Researcher: The target is fibronectin binding protein A from Bacillota, possibly a single domain of it: MILVGKNNKQNDYLTNKLARNQELWFHVKDLPGSHVVIQSTEPDETSIQEAAMIAAYYSKARLSGSVPVDATLVKNVKKPNGSKPGYVIYDNQTTYFTTPDEDTVLKLREA

The starting nanobody, numbered sequentially along its chain, is: QVQLQESGGGLVQPGGSLRLSCAASGSISSDYPMGWYRQVPGKERELVATIDSDGVTLFADSARGRFTISRGNAKNTVYLQMNNLKPEDTAVYYCWSDKGRRPRDETWGQGTQVTVSS

Backbone model:
């Protein structure tokens, strides 16, 4: 199961309240975008590639041909005190490059 | 002692509607997130919808636009309104709550069967 926050309040809820420390978190590098979490402690490579592409699709880089997407464990994602909902800092990321594809995203939602 | 109790499941025709209810009692506080997961035999439980104590909702993409989730006035009851039901929505639906942050401290209901069949 791949979860996506579609606004700042949902991103905050997903990342800071719902997601578990050992789950994998995705966000487009250095641009506004959705927070994406795989609800599994042992995600396969297909799920990782799908989550990265979904994060790129729901970001300011949606129309780009190669989008850098950072992935890290939820435990490495922190909300600084006093920050706005959905704002986080993170480290220990792996960067995936992906091309957003609307048809693929829609197919994943239907499956 | 049952801490979460579901009701409202049953048999419905494709295109029909059902409303699931979940009542929380005992150590379950209205301050905790609540929601619904579902499970088809042989598959893992998957999220359908959740709502936190502030009313922020999250839905699985398969439920978005067809299902709504709400809390009752006392916030200890959660409702899942399911519209335009499809055969692929056939599953056991579990009420869920999580009173831990990390690690999770989850509580599950007994489950209620929803069957969508012509």
């Amino acid at each position: 199961m791949i979860l996506v926050g579609k606004n700042n309040k949902q991103n905050d809820y997903l990342t800071n309240k719902l997601a578990r420390n050992q789950e994998l978190w995705f966000h487009v590098k250095d641009l506004p975008g959705s927070h994406v979490v795989i609800q599994s402690t042992e995600p396969d490579e297909t799920s990782i590639q799908e989550a990265a592409m979904i994060a790129a699709y729901y970001s300011k880089a949606r129309l780009s041909g190669s989008v850098p997407v950072d992935a890290t464990l939820v435990k490495n994602v922190k909300k600084p005190n006093g920050s706005k909902p959905g704002y986080v800092i993170y480290d220990n990321q792996t960067t995936y490059f992906t091309t957003p594809d609307e048809d693929t995203v829609l197919k994943l939602r239907e499956a | 002692q049952v801490q979460l109790q579901e009701s409202g499941g049953g048999l419905v025709q494709p295109g029909g509607s059902l409303r699931l209810s979940c009542a929380a009692s005992g150590s379950i506080s209205s301050d905790y997130p609540m929601g619904w997961y579902r499970q088809v035999p042989g598959k893992e439980r998957e999220l359908v919808a959740t709502i936190d104590s502030d009313g922020v909702t999250l839905f699985a993409d398969s439920a978005r636009g067809r299902f709504t989730i709400s809390r009752g006035n006392a916030k200890n009851t959660v409702y899942l309104q399911m519209n335009n039901l499809k055969p692929e929505d056939t599953a056991v639906y579990y009420c869920w709550s999580d009173k831990g942050r990390r690690p999770r401290d989850e509580t599950w209901g007994q489950g209620t069967q929803v069957t969508v069949s012509s």

Modeller: All structures here, and all effects on binding, come from computation rather than experiment.

Researcher: What does D52→S/V56→I do in the binder's CDR2?

Modeller: The starting design has no reliable pose, so neither old residue has contacts to describe. Predicted affinity rises sharply, and this mutant becomes the parent sequence. S52 lies against target Y13, and I56 against K9, Q10 and Y13 on the same helix. Removing a charge beside the aromatic ring and lengthening a hydrophobic side chain may both help, though their effects cannot be separated.

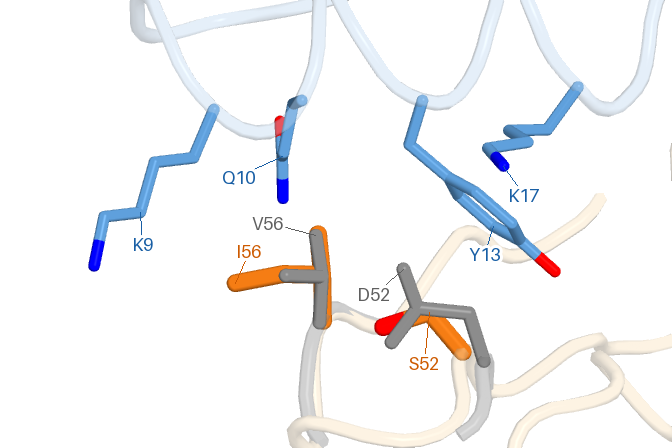
D52→S/V56→I is shown near target K9, Q10, Y13 and K17, with old side chains gray, new ones orange and target residues blue. These views use one predicted model apiece and draw its polar contacts as dashes; the text goes by what most predictions agree on, which may be fewer bonds.

Researcher: And T50→Y/T57→Y, in the same loop?

Modeller: Binder T50 hydrogen-bonds to target Y13 and touches both Y13 and L18, while T57 bonds to Q10 through its backbone. Predicted affinity falls steeply, and no dependable pose remains. A tyrosine may be too bulky for the space at 50, though either substitution could be responsible.

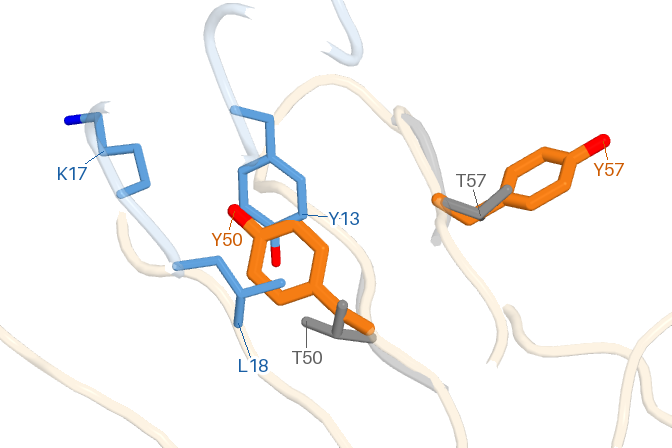
T50→Y/T57→Y is overlaid on the parent pose, with target Y13, K17 and L18.

Researcher: What about R102→K/P103→R in CDR3?

Modeller: Binder R102 only grazes target N21, and P103 has no lasting contact. Predicted affinity hardly moves, so the parent sequence stays. Neither new residue settles on the target, which suggests this stretch contributes little in the current pose.

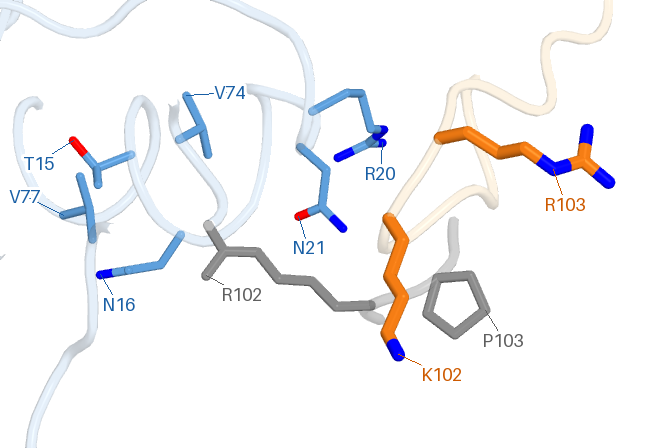
R102→K/P103→R is shown with target T15, N16, R20, N21, V74 and V77.

Researcher: How does T50→R/I56→D fare?

Modeller: Binder T50 sits against target Y13 and L18, and I56 covers K9, Q10 and Y13. There is a large fall in predicted affinity, and the pose becomes uncertain. Both substitutions put charges where neutral side chains were packed, probably at the cost of shedding their bound water.

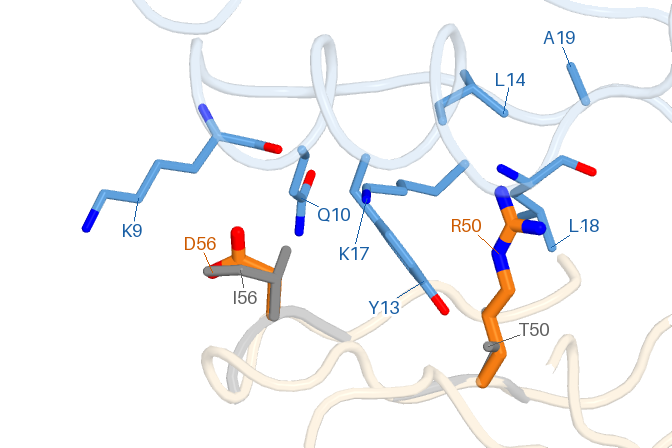
T50→R/I56→D is overlaid on the parent pose, with target K9, Q10, Y13, L14 and L18.

Researcher: What happens with P33→I/L58→I?

Modeller: P33, in the binder's CDR1, touches target Y13, and L58 in CDR2 touches Q10, Y13 and L14. Predicted affinity rises substantially, making this the new parent sequence. I33 reaches L18 as well as Y13, while I58 keeps Y13 and L14 but leaves Q10. The isoleucines plausibly fit this hydrophobic helix face better, although neither can be credited alone.

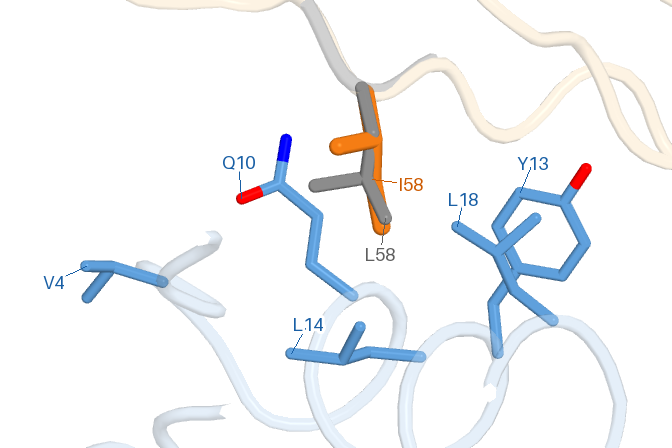
L58→I is shown with target V4, Q10, Y13, L14 and L18.

Researcher: And I33→E/W96→Y?

Modeller: Binder I33 contacts target Y13 and L18, and W96 in CDR3 also rests on L18. The mutant falls far below the parent sequence in predicted affinity, with no trustworthy pose. A carboxylate and a smaller, more polar ring would probably both make poorer cover for that leucine.

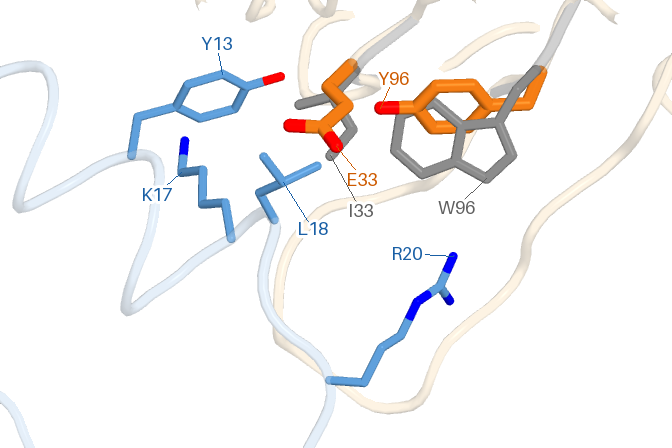
I33→E/W96→Y is overlaid on the parent pose, with target Y13, K17, L18 and R20.

Researcher: What does I33→F/I56→N give?

Modeller: These binder isoleucines both touch target Y13, with I33 also meeting L18 and I56 meeting K9 and Q10. Predicted affinity drops heavily, and the model cannot place the binder with confidence. Phenylalanine may be too large at 33, or asparagine too polar at 56, or both.

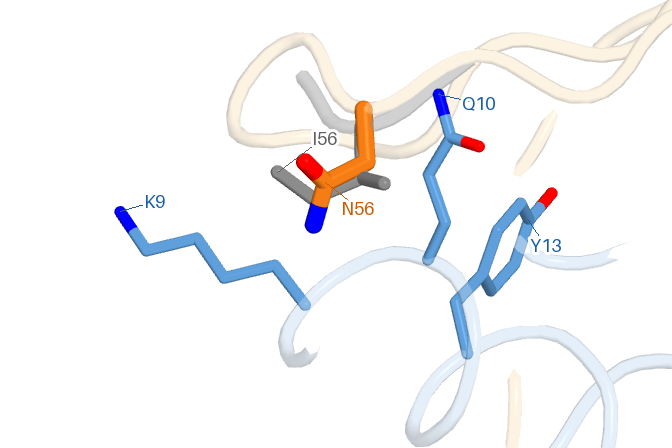
I56→N is shown with target K9, Q10 and Y13.

Researcher: How about T50→V/R104→K?

Modeller: Binder T50 has its hydrogen bond to target Y13. R104, in CDR3, bonds to the backbone of target K17 and A19, but lies near the like-charged R20. Although both substitutions are conservative, predicted affinity falls sharply and no reliable pose emerges. Valine has threonine's shape without its hydroxyl, and lysine offers fewer hydrogen bonds than arginine, so lost polar contacts are a plausible cause.

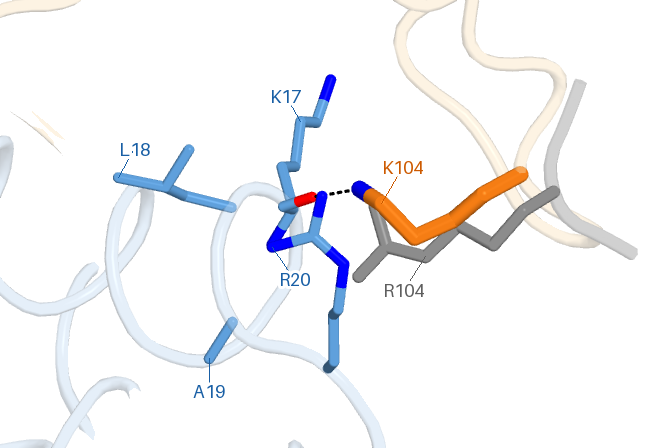
R104→K is shown with target K17, L18, A19 and R20.

Researcher: And T57→I/R104→Y?

Modeller: Binder T57 uses its backbone to bond to target Q10, and R104 bonds to the K17 and A19 backbone. Predicted affinity is essentially unchanged, and the parent sequence is retained. I57 keeps the Q10 bond, which needs no particular side chain. Y104 keeps the A19 bond and leans on R20, which gains a salt bridge from binder D98. These gains may offset the lost K17 bond. Arginine thus seems dispensable at 104, pointing more toward T50→V in the previous mutant.

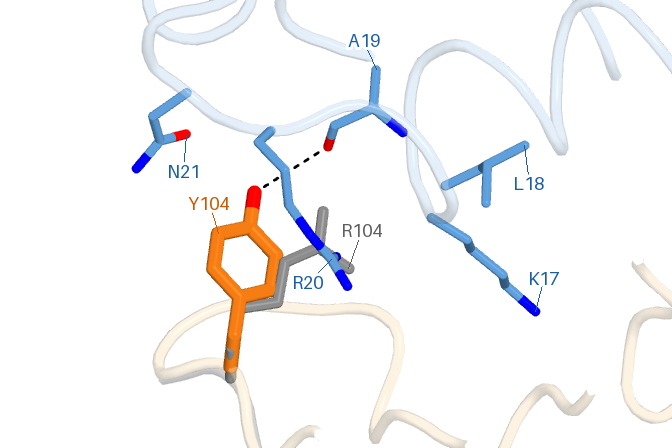
R104→Y is shown with target K17, L18, A19, R20 and N21.

Researcher: What does P103→G do alone?

Modeller: Binder P103 has no stable contact with the target. Predicted affinity rises, and this mutant takes over as the parent sequence. G103 merely brushes target K17 and R20, but its surroundings change. Binder R102 now bonds to the backbone of T15 and K17, and framework D61 forms a salt bridge with target R109, while R104 loses its two backbone bonds. Glycine's flexibility probably lets CDR3 adopt a shape that proline prevented.

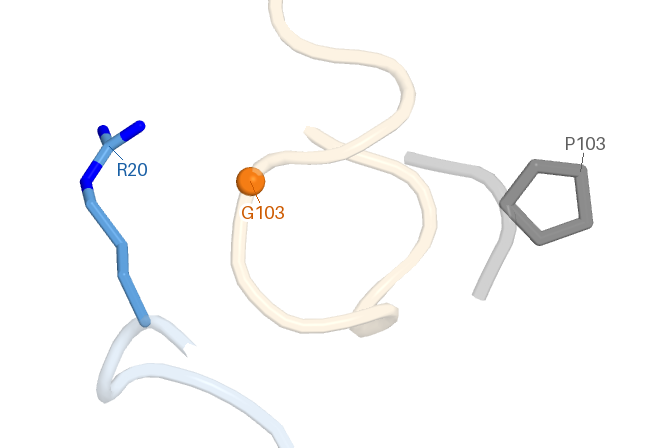
P103→G is shown near target R20, with the old binder overlaid on the new pose.

Researcher: What about I56→F/I58→K?

Modeller: Binder I56 lies along target K9, Q10 and Y13, and I58 on Y13 and L14. Predicted affinity takes a large fall, leaving no convincing pose. Lysine would bring a charge to a hydrophobic patch, and the rigid phenyl ring may fit the helix poorly.

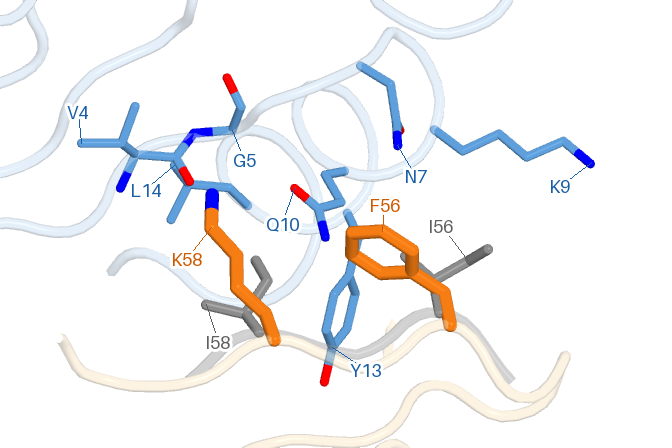
I56→F/I58→K is overlaid on the parent pose, with target K9, Q10, Y13 and L14.

Researcher: And R102→G?

Modeller: In this parent sequence, binder R102 hydrogen-bonds to target N21 and to the backbone of T15, V74 and V77. It also touches A19 and V74, and pairs backbone to backbone with K17. Predicted affinity falls. G102 makes no lasting contact, and the bridge from binder D61 to target R109 disappears. Neighbouring binder R101 picks up bonds to K17, N21 and V74, apparently compensating only in part.

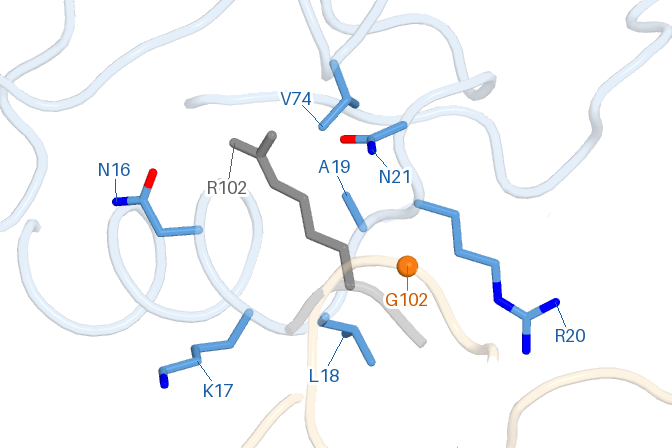
R102→G is shown with target N16, K17, A19, R20, N21 and V74.

Researcher: How does I33→G/G103→V turn out?

Modeller: Binder I33 now rests on target Y13 alone, and G103 skims K17 and R20. Predicted affinity is much lower. G33 scarcely reaches Y13, V103 finds no steady partner, and binder R102 loses its contacts with T15, K17 and A19. New contacts from binder I58 to L18 and R101 to V74 seem insufficient. A gap beside Y13 and a stiffer CDR3 could each contribute.

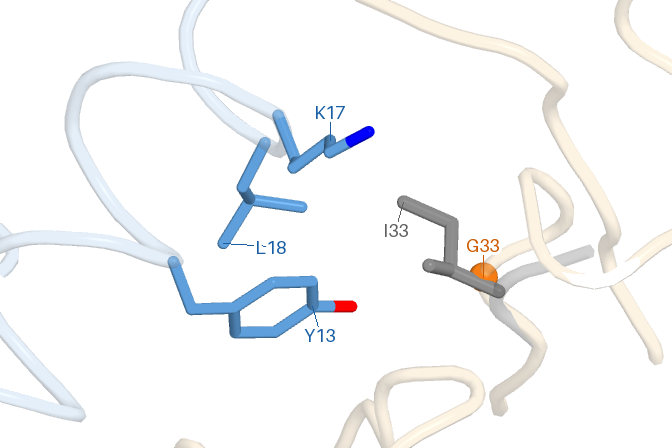
I33→G is shown with target Y13, K17 and L18.

Researcher: What happens with R102→Y?

Modeller: Binder R102 holds its network of bonds to target T15, K17, N21, V74 and V77. Predicted affinity stays about level, and the parent sequence stands. Y102 only grazes N16 and V77, but binder R101 steps in, bonding to the T15 and K17 backbone and touching N16. Either arginine seems able to serve here. Since R101 also moves in with glycine at 102, the contacts do not fully explain why tyrosine fares better.

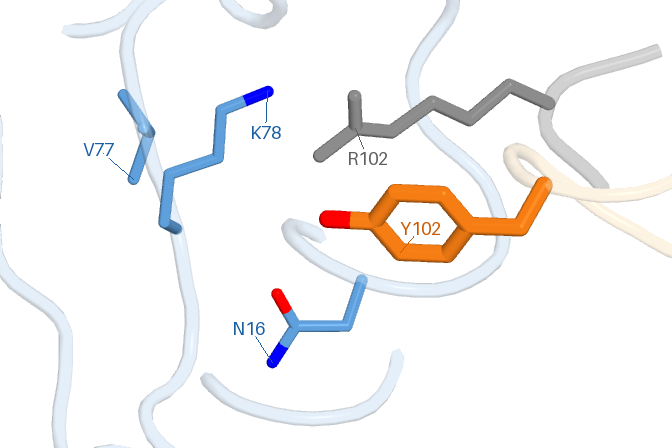
R102→Y is shown with target N16, V77 and K78, with the old binder overlaid on the new pose.

Researcher: And T50→D by itself?

Modeller: Binder T50 bonds to target Y13 while nestling against it and L18. Predicted affinity falls a long way, and the pose is no longer reliable. Aspartate can accept a hydrogen bond, but burying its charge beside a leucine and an aromatic ring is probably too costly.

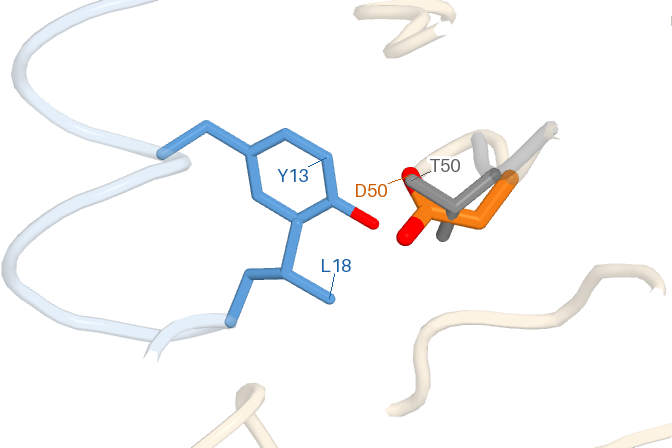
T50→D is overlaid on the parent pose, with target Y13 and L18.

Researcher: What does T50→R/R102→F do?

Modeller: Binder T50 contacts target Y13 and L18, and R102 makes its bonds around T15, N21 and V74. The fall in predicted affinity is large, with no settled pose. Because tyrosine is tolerated at 102, the long, charged arginine at 50 is the likelier cause.

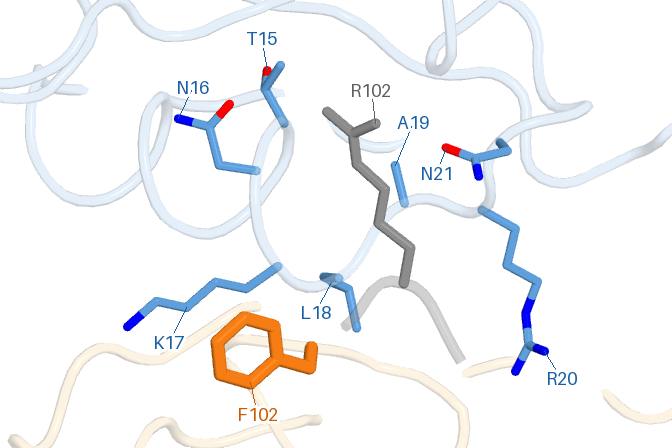
R102→F is overlaid on the parent pose, with target T15, N16, K17, A19 and N21.

Researcher: And I33→R/R102→K?

Modeller: Binder I33 lies on target Y13, and R102 bridges the T15 region to V74 and V77. Predicted affinity falls markedly. R33 still touches Y13 and adds contact with K17, including a bond to its backbone. K102 meets N16, N21 and V74, but keeps only the V74 hydrogen bond. A positive charge beside target K17 and a thinner bond network may both hurt, though the contacts do not settle which matters more.

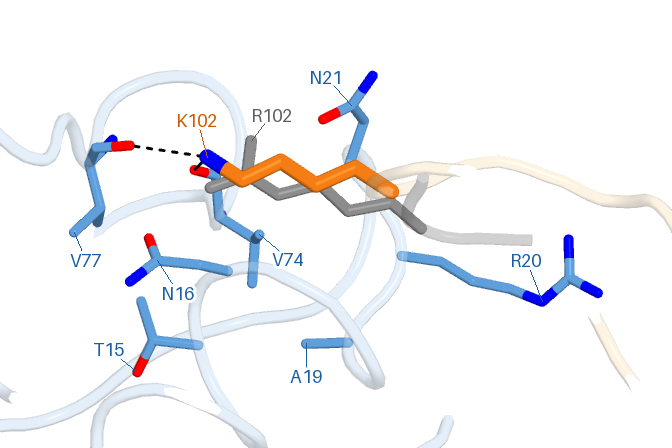
R102→K is shown with target T15, N16, A19, N21, V74 and V77.

Researcher: Which design comes out best overall?

Modeller: The one carrying P33→I/D52→S/V56→I/L58→I/P103→G. It has a confidently modelled interface and far higher predicted affinity than the start. Its sequence is: QVQLQESGGGLVQPGGSLRLSCAASGSISSDYIMGWYRQVPGKERELVATISSDGITIFADSARGRFTISRGNAKNTVYLQMNNLKPEDTAVYYCWSDKGRRGRDETWGQGTQVTVSS

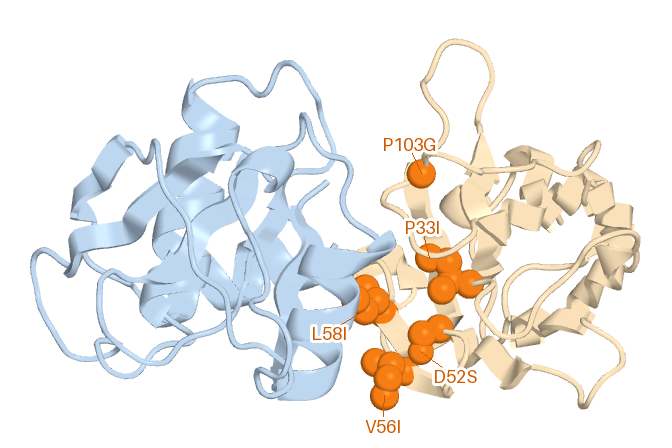
The final complex shows the target in pale blue and the binder in pale orange, with side chains that differ from the start as orange spheres.

Researcher: So what does this target want from a binder?

Modeller: The predictions favor close, uncharged packing on the target helix bearing Q10, Y13, L14 and L18. Y13 is the centre, surrounded by binder isoleucines at 33, 56 and 58, a small serine at 52, and threonine at 50, which supplies a hydrogen bond while fitting against L18. Binder W96 also covers L18, and position 57 contributes through its backbone.

In CDR3 they favor a flexible glycine at 103 and an arginine, at 102 or alternatively 101, that can reach the target backbone around T15 and K17. At the edges, binder D61 and E106 form salt bridges with target R109 and R20, while framework E46, L47 and A60 touch target M1 and L3.

They disfavor charges or bulky rings at binder positions 33, 50, 56 and 58, a gap at 33, and every tested replacement of T50. Most of that evidence comes from paired substitutions, so the overall pattern is firmer than the verdict on any one side chain.